The target is an ArsR family transcriptional regulator from Candidatus Cloacimonadota, or possibly one domain of it.

Target sequence: MKNKAVIDFDEIDRIIHEPARLKIMICLSMMYKIDFNGLLYHTKLSRGNLSVQLQRLEAAGYIEIEKTFEKRVPRTIAIITDAGTKALRIYKDNLRSILDSEKPE

The starting design is a minibinder of 91 residues: SYYERFDEFYEKNKKDIESYITEEEVEELKKKYKDNPREFFIEAIKKILKGLKGDRKIRYEILRQLLHIALDIDDNILFAFIAIIIKADFL

The site on the target is mostly helical. One stretch runs from Arg14 to Met30 and presents the nonpolar side chains of Pro19, Leu22, Ile26 and Met30. Another runs from Tyr91 to Asp100, where Leu95 and Leu99 lie among the charged Lys92, Arg96 and Asp100, and continues into a loop containing Glu102, Lys103 and Pro104.

The binder meets this surface mainly with its fourth and fifth helices. Each trial applies one or more edits to the best design so far, called the incumbent, and is judged against it. All structures and binding effects described here are computed predictions, not measurements.

Trial 1 scores H68F. Verdict: a large predicted loss. In the binder's fourth helix, His68 rests against the target's Arg96 and hydrogen bonds to Asp100. With phenylalanine there, the complex cannot be modelled with confidence. The new ring has no polar atom to offer the aspartate, which may be why it is such a poor substitute.

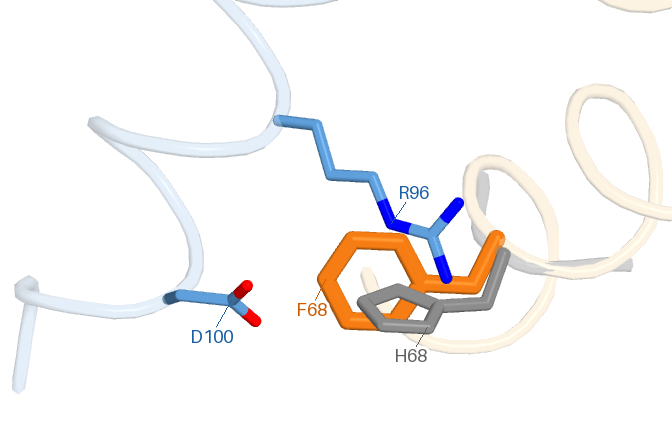
H68F beside target Arg96 and Asp100, with the old side chain in gray, the new one in orange and target residues in blue. Throughout, dashed lines are the polar contacts of just the one model drawn; some don't hold up in repeat predictions, and the text doesn't count them.

In trial 2, I86V is predicted to render the binder more potent at binding the target. This fifth-helix position touches the target's Leu99 both before and after the edit. Elsewhere, binder Leu67 gains contact with Leu99, while binder Arg56 leaves the target's Pro104. Valine is one carbon smaller than isoleucine, so it may let neighboring side chains settle around the leucine. I86V is carried forward.

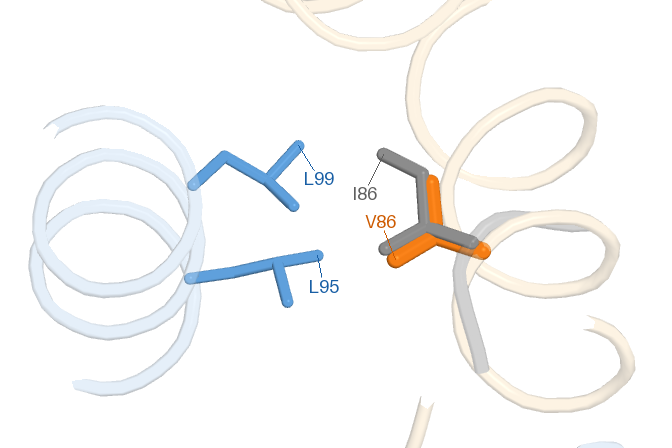
I86V with target Leu95 and Leu99.

Trial 3 flags K87H as probably looser than the incumbent in the prediction. Histidine keeps this fifth-helix lysine's contacts with the target's His17 and Pro19, and binder Asn76 even picks up Met30. However, binder Tyr60 loses its packing and backbone hydrogen bond with the target's Glu102, and binder Ala80 parts from Leu22. The cost may therefore arise away from the edited position.

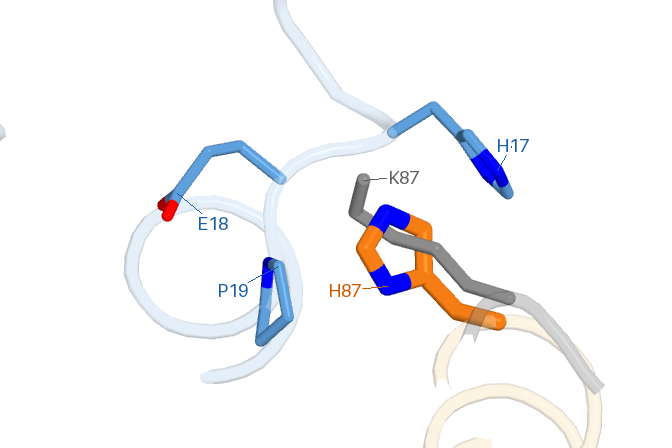
K87H with target His17, Glu18 and Pro19.

Trial 4 scores L63F, and the verdict is a large computed loss. Leu63, in the binder's fourth helix, only grazes the target's Leu99, yet the phenylalanine variant has no reliable placement on the target. So faint a contact explains little, though the larger ring might crowd the binder's own packing.

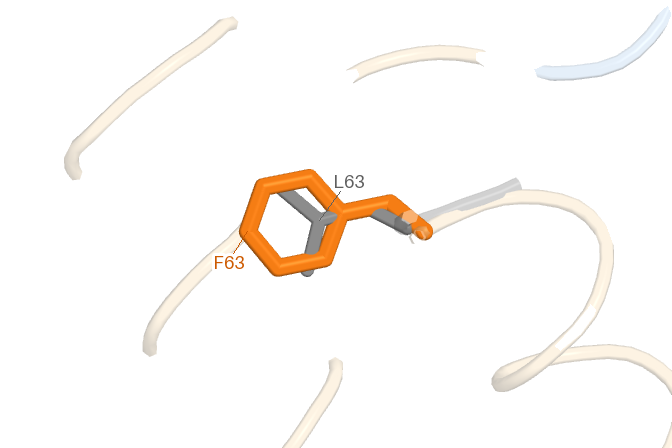
L63F, with no target residue near enough to draw.

In trial 5, R64K leaves the binder far less potent in predicted binding. Arg64, in the fourth helix, lies against the target's Leu99 and forms a salt bridge with Asp100. Lysine keeps the leucine contact but loses the bridge. Both residues are positive, so the reach and shape of arginine's guanidinium group seem to matter in addition to its charge.

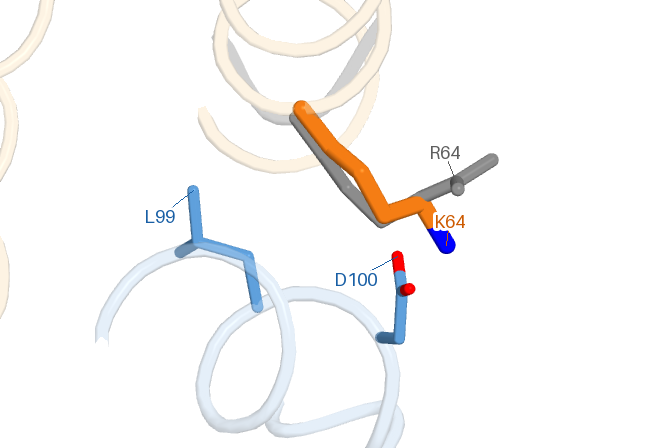
R64K with target Leu99 and Asp100.

Trial 6 flags Y2R/A80Q/F90Y, which is expected to bind more tightly than the incumbent. In the fifth helix, Ala80 touches the target's Leu22, whereas the longer Gln80 lies against Lys23 and Ile26. Binder Asn76 also gains contact with the target's Met30. Positions 2 and 90, in the first and fifth helices, have no consistent contact with the target before or after. Gln80 is the visible change at the interface, but no variant isolates it, so the credit belongs to the set. All three edits join I86V in the incumbent.

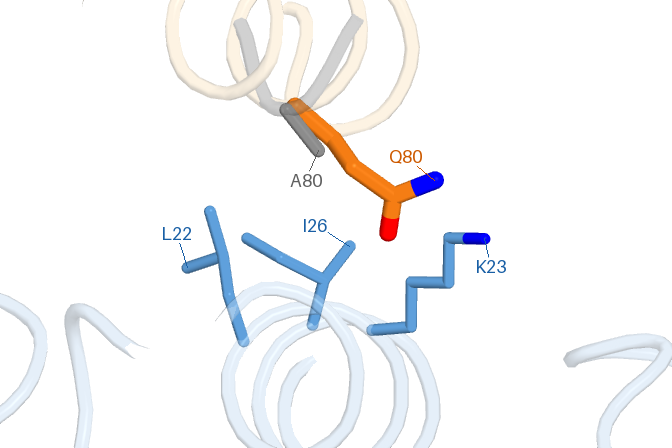
A80Q with target Leu22, Lys23 and Ile26.

Trial 7 scores K57A. Verdict: a predicted loss. The fourth-helix Lys57 lies against the target's terminal Glu105, while alanine merely brushes Pro104. A long, positive side chain plausibly suits this acidic end of the target, and a methyl group supplies neither the length nor the charge.

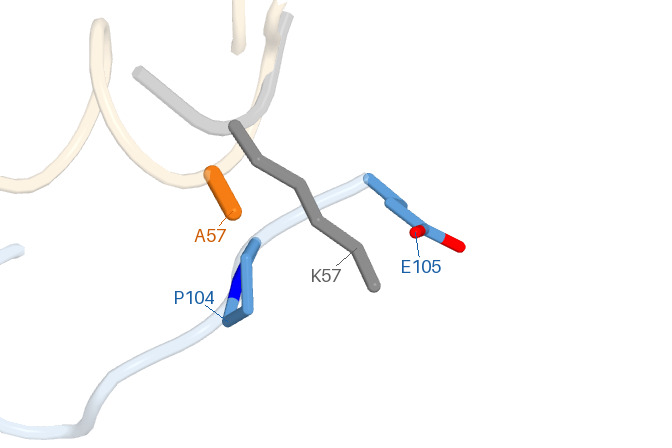
K57A with target Pro104 and Glu105.

In trial 8, E25D renders the binder neither clearly more nor less potent in modelled binding. Neither acid at this second-helix position makes lasting contact with the target, which fits the small effect of shortening it. Binder Leu91 gains contact with the target's Phe9 without evident benefit, and the edit is not kept.

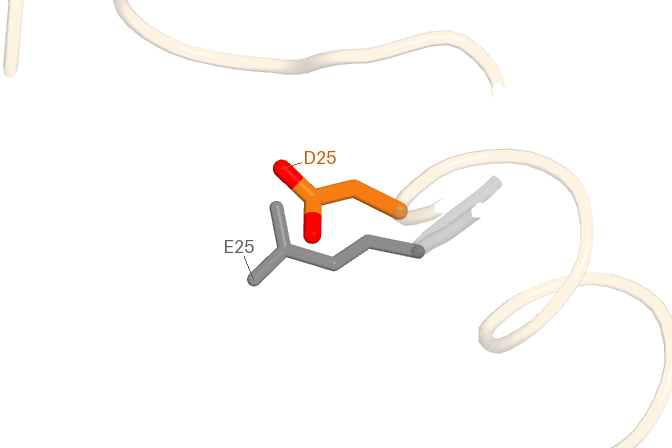
E25D, with no target residue close enough to show.

Trial 9 flags R64V as much looser than the incumbent in the computation. Valine cannot reproduce the salt bridge from binder Arg64 to the target's Asp100, and no dependable complex emerges. A nonpolar side chain might seem suitable next to the target's Leu99, but this one is short and less favorable in a helix.

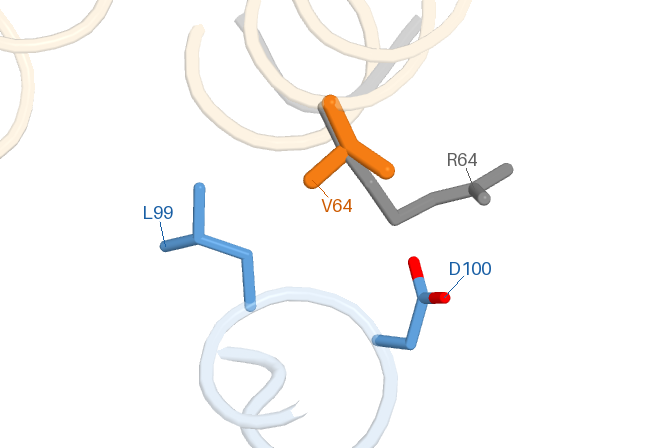
R64V with target Leu99 and Asp100.

Trial 10 scores K57R, and the verdict is a loss in predicted affinity. Like alanine before it, arginine gives up binder Lys57's contact with the target's Glu105 and only skims Pro104. Since the charge is preserved this time, the two trials together suggest that lysine's particular fit matters.

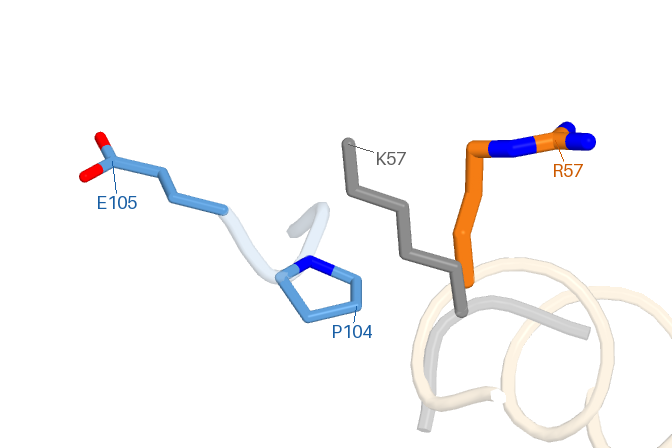
K57R with target Pro104 and Glu105.

In trial 11, H68N is computed to make the design a less potent binder. Asparagine retains both of binder His68's interactions, lying against the target's Arg96 and hydrogen bonding to Asp100, so the contacts do not explain the drop. Read alongside H68F, the result hints that the position prefers a ring and a polar group together.

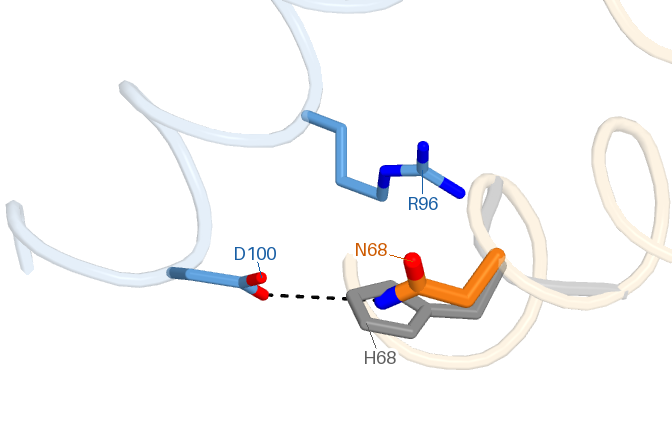
H68N with target Arg96 and Asp100.

Trial 12 flags L91Q as probably tighter than the incumbent, as modelled. The binder's last residue sits in a loop, where leucine lightly touches the target's His17, Leu95 and Ile98. Glutamine makes similarly faint contact with Phe9, Arg14 and His17. A polar side chain may be more comfortable at this loosely packed edge, although such slight contacts leave the reason open. L91Q is carried forward.

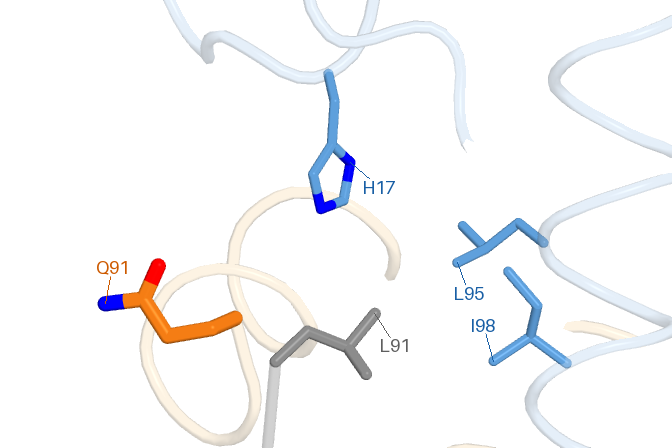
L91Q with target His17, Leu95 and Ile98.

Trial 13 scores R64K again, now on the updated incumbent. Verdict: a predicted loss. Lysine once more holds on to the target's Leu99 and forfeits the salt bridge to Asp100. This time binder Lys87 gains a hydrogen bond to the backbone of the target's His17. That may help explain why the penalty is milder than in trial 5, but arginine is preferred in both backgrounds.

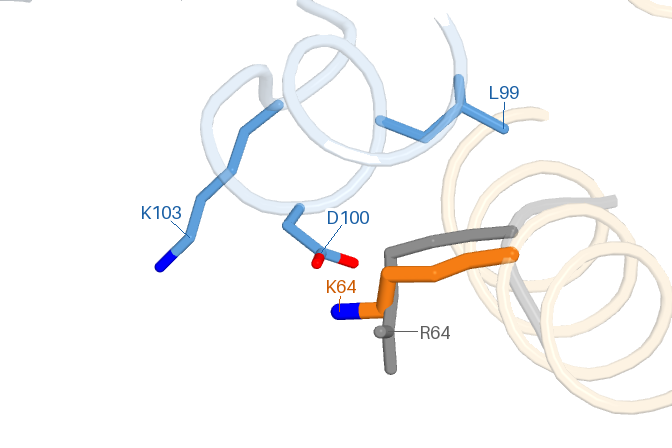
R64K with target Leu99, Asp100 and Lys103.

In trial 14, A83S is expected to render the binder far less potent at binding the target. Ala83, in the fifth helix, sits just within reach of the target's Leu22, Tyr91 and Leu95. The serine variant yields no trustworthy bound structure. These surroundings are largely nonpolar, so a hydroxyl group may be shielded from water without finding a good hydrogen-bond partner.

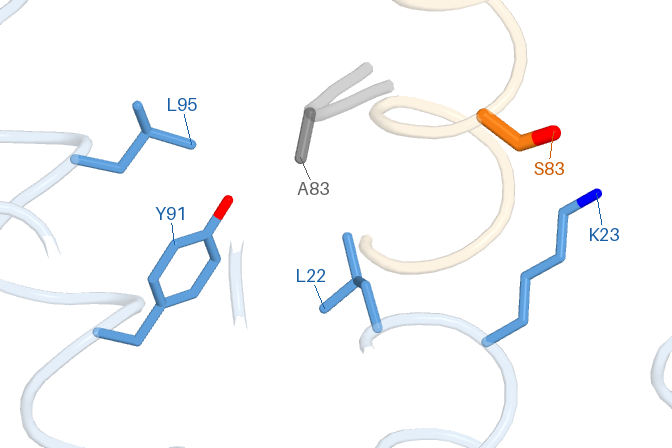
A83S, laid onto the earlier design's pose, with target Leu22, Lys23, Tyr91 and Leu95.

Trial 15 flags F79M, predicted to be much looser than the incumbent. From the fifth helix, Phe79 nestles against the target's Tyr91, Lys92 and Leu95. With methionine, the binder's position on the target becomes uncertain. Both side chains are hydrophobic, but a flexible chain probably cannot replace the broad, rigid face of the ring.

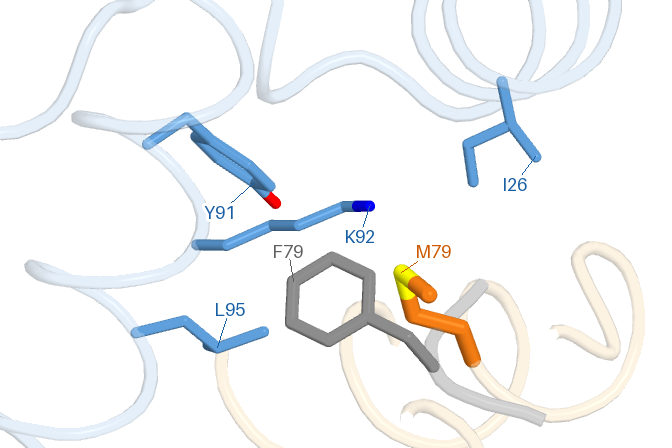
F79M with target Ile26, Tyr91, Lys92 and Leu95.

Trial 16 scores K57Y/R64W/L71Y, and the verdict is a large modelled loss. All three positions are in the fourth helix. In the incumbent, Lys57 now only brushes the target's Pro104, Arg64 engages Leu99 and Asp100, and Leu71 rests on Lys92 and Arg96. With bulky aromatics in their place, no convincing complex is found. Losing Arg64 could be enough, given the earlier trials, but the separate effects cannot be told apart.

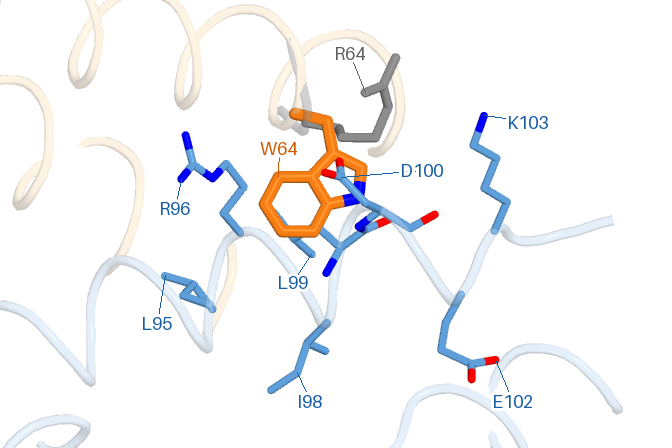
R64W, laid onto the earlier design's pose, with target residues including Arg96, Leu99 and Asp100.

In trial 17, R64N renders the binder far less potent in computed binding, and the variant cannot be placed reliably. Asparagine is polar, but it is uncharged and much shorter than arginine. Like the other replacements for binder Arg64, it probably suffers from losing the salt bridge to the target's Asp100.

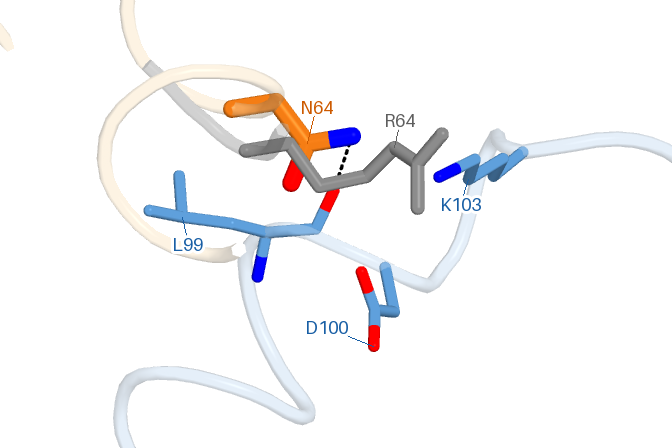
R64N with target Leu99, Asp100 and Lys103.

The best design overall is the incumbent from trial 12, which carries Y2R/A80Q/I86V/F90Y/L91Q. It is predicted to bind far better than the starting design, and its interface is modelled with confidence.

Final sequence: SRYERFDEFYEKNKKDIESYITEEEVEELKKKYKDNPREFFIEAIKKILKGLKGDRKIRYEILRQLLHIALDIDDNILFQFIAIIVKADYQ

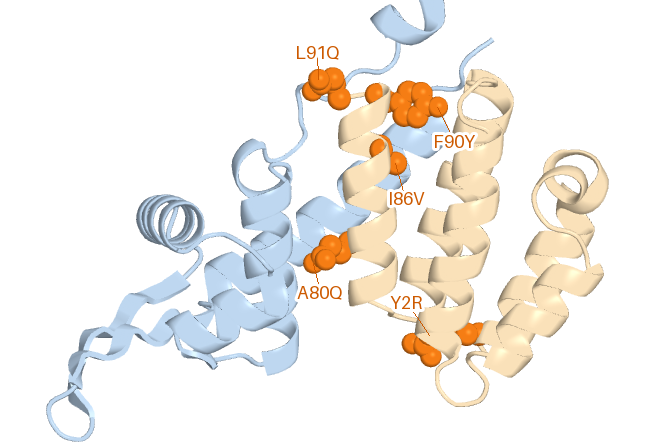
The whole final complex, with the target in pale blue, the binder in pale orange and the side chains that differ from the start as orange spheres.

The predictions favor a binder that covers the target's Leu95 and Leu99 while giving Asp100 well-matched polar partners. On the binder's fourth helix, that means arginine at 64 for the salt bridge and histidine at 68 for a hydrogen-bonding ring. Leu67 and Leu71 supply nonpolar packing, and Tyr60 lies along the target's loop and hydrogen bonds to its backbone, though none of these is tested alone. Lysine is preferred to alanine or arginine at 57.

On the fifth helix, the predictions favor an aromatic ring at 79, a small nonpolar side chain at 83, valine over isoleucine at 86 and lysine over histidine at 87, even though that lysine ends up near the like charge of the target's Arg14. Binder Asn76 hydrogen bonds to the target's Ser29 and Lys92, while Ile77, Gln80 and Ile84 cover the target's surface from Pro19 to Met30. Gln80 is supported only in company with Arg2 and Tyr90, whereas glutamine at the binder's terminal position 91 is favored in its own right.

The edits to avoid are those that replace binder Arg64, remove the ring or the polarity of His68, take the ring from Phe79, put a bulky aromatic at 63 or add a hydroxyl at 83. Against this target, even a chemically conservative edit, or one at a position with little direct contact, can carry a large predicted cost.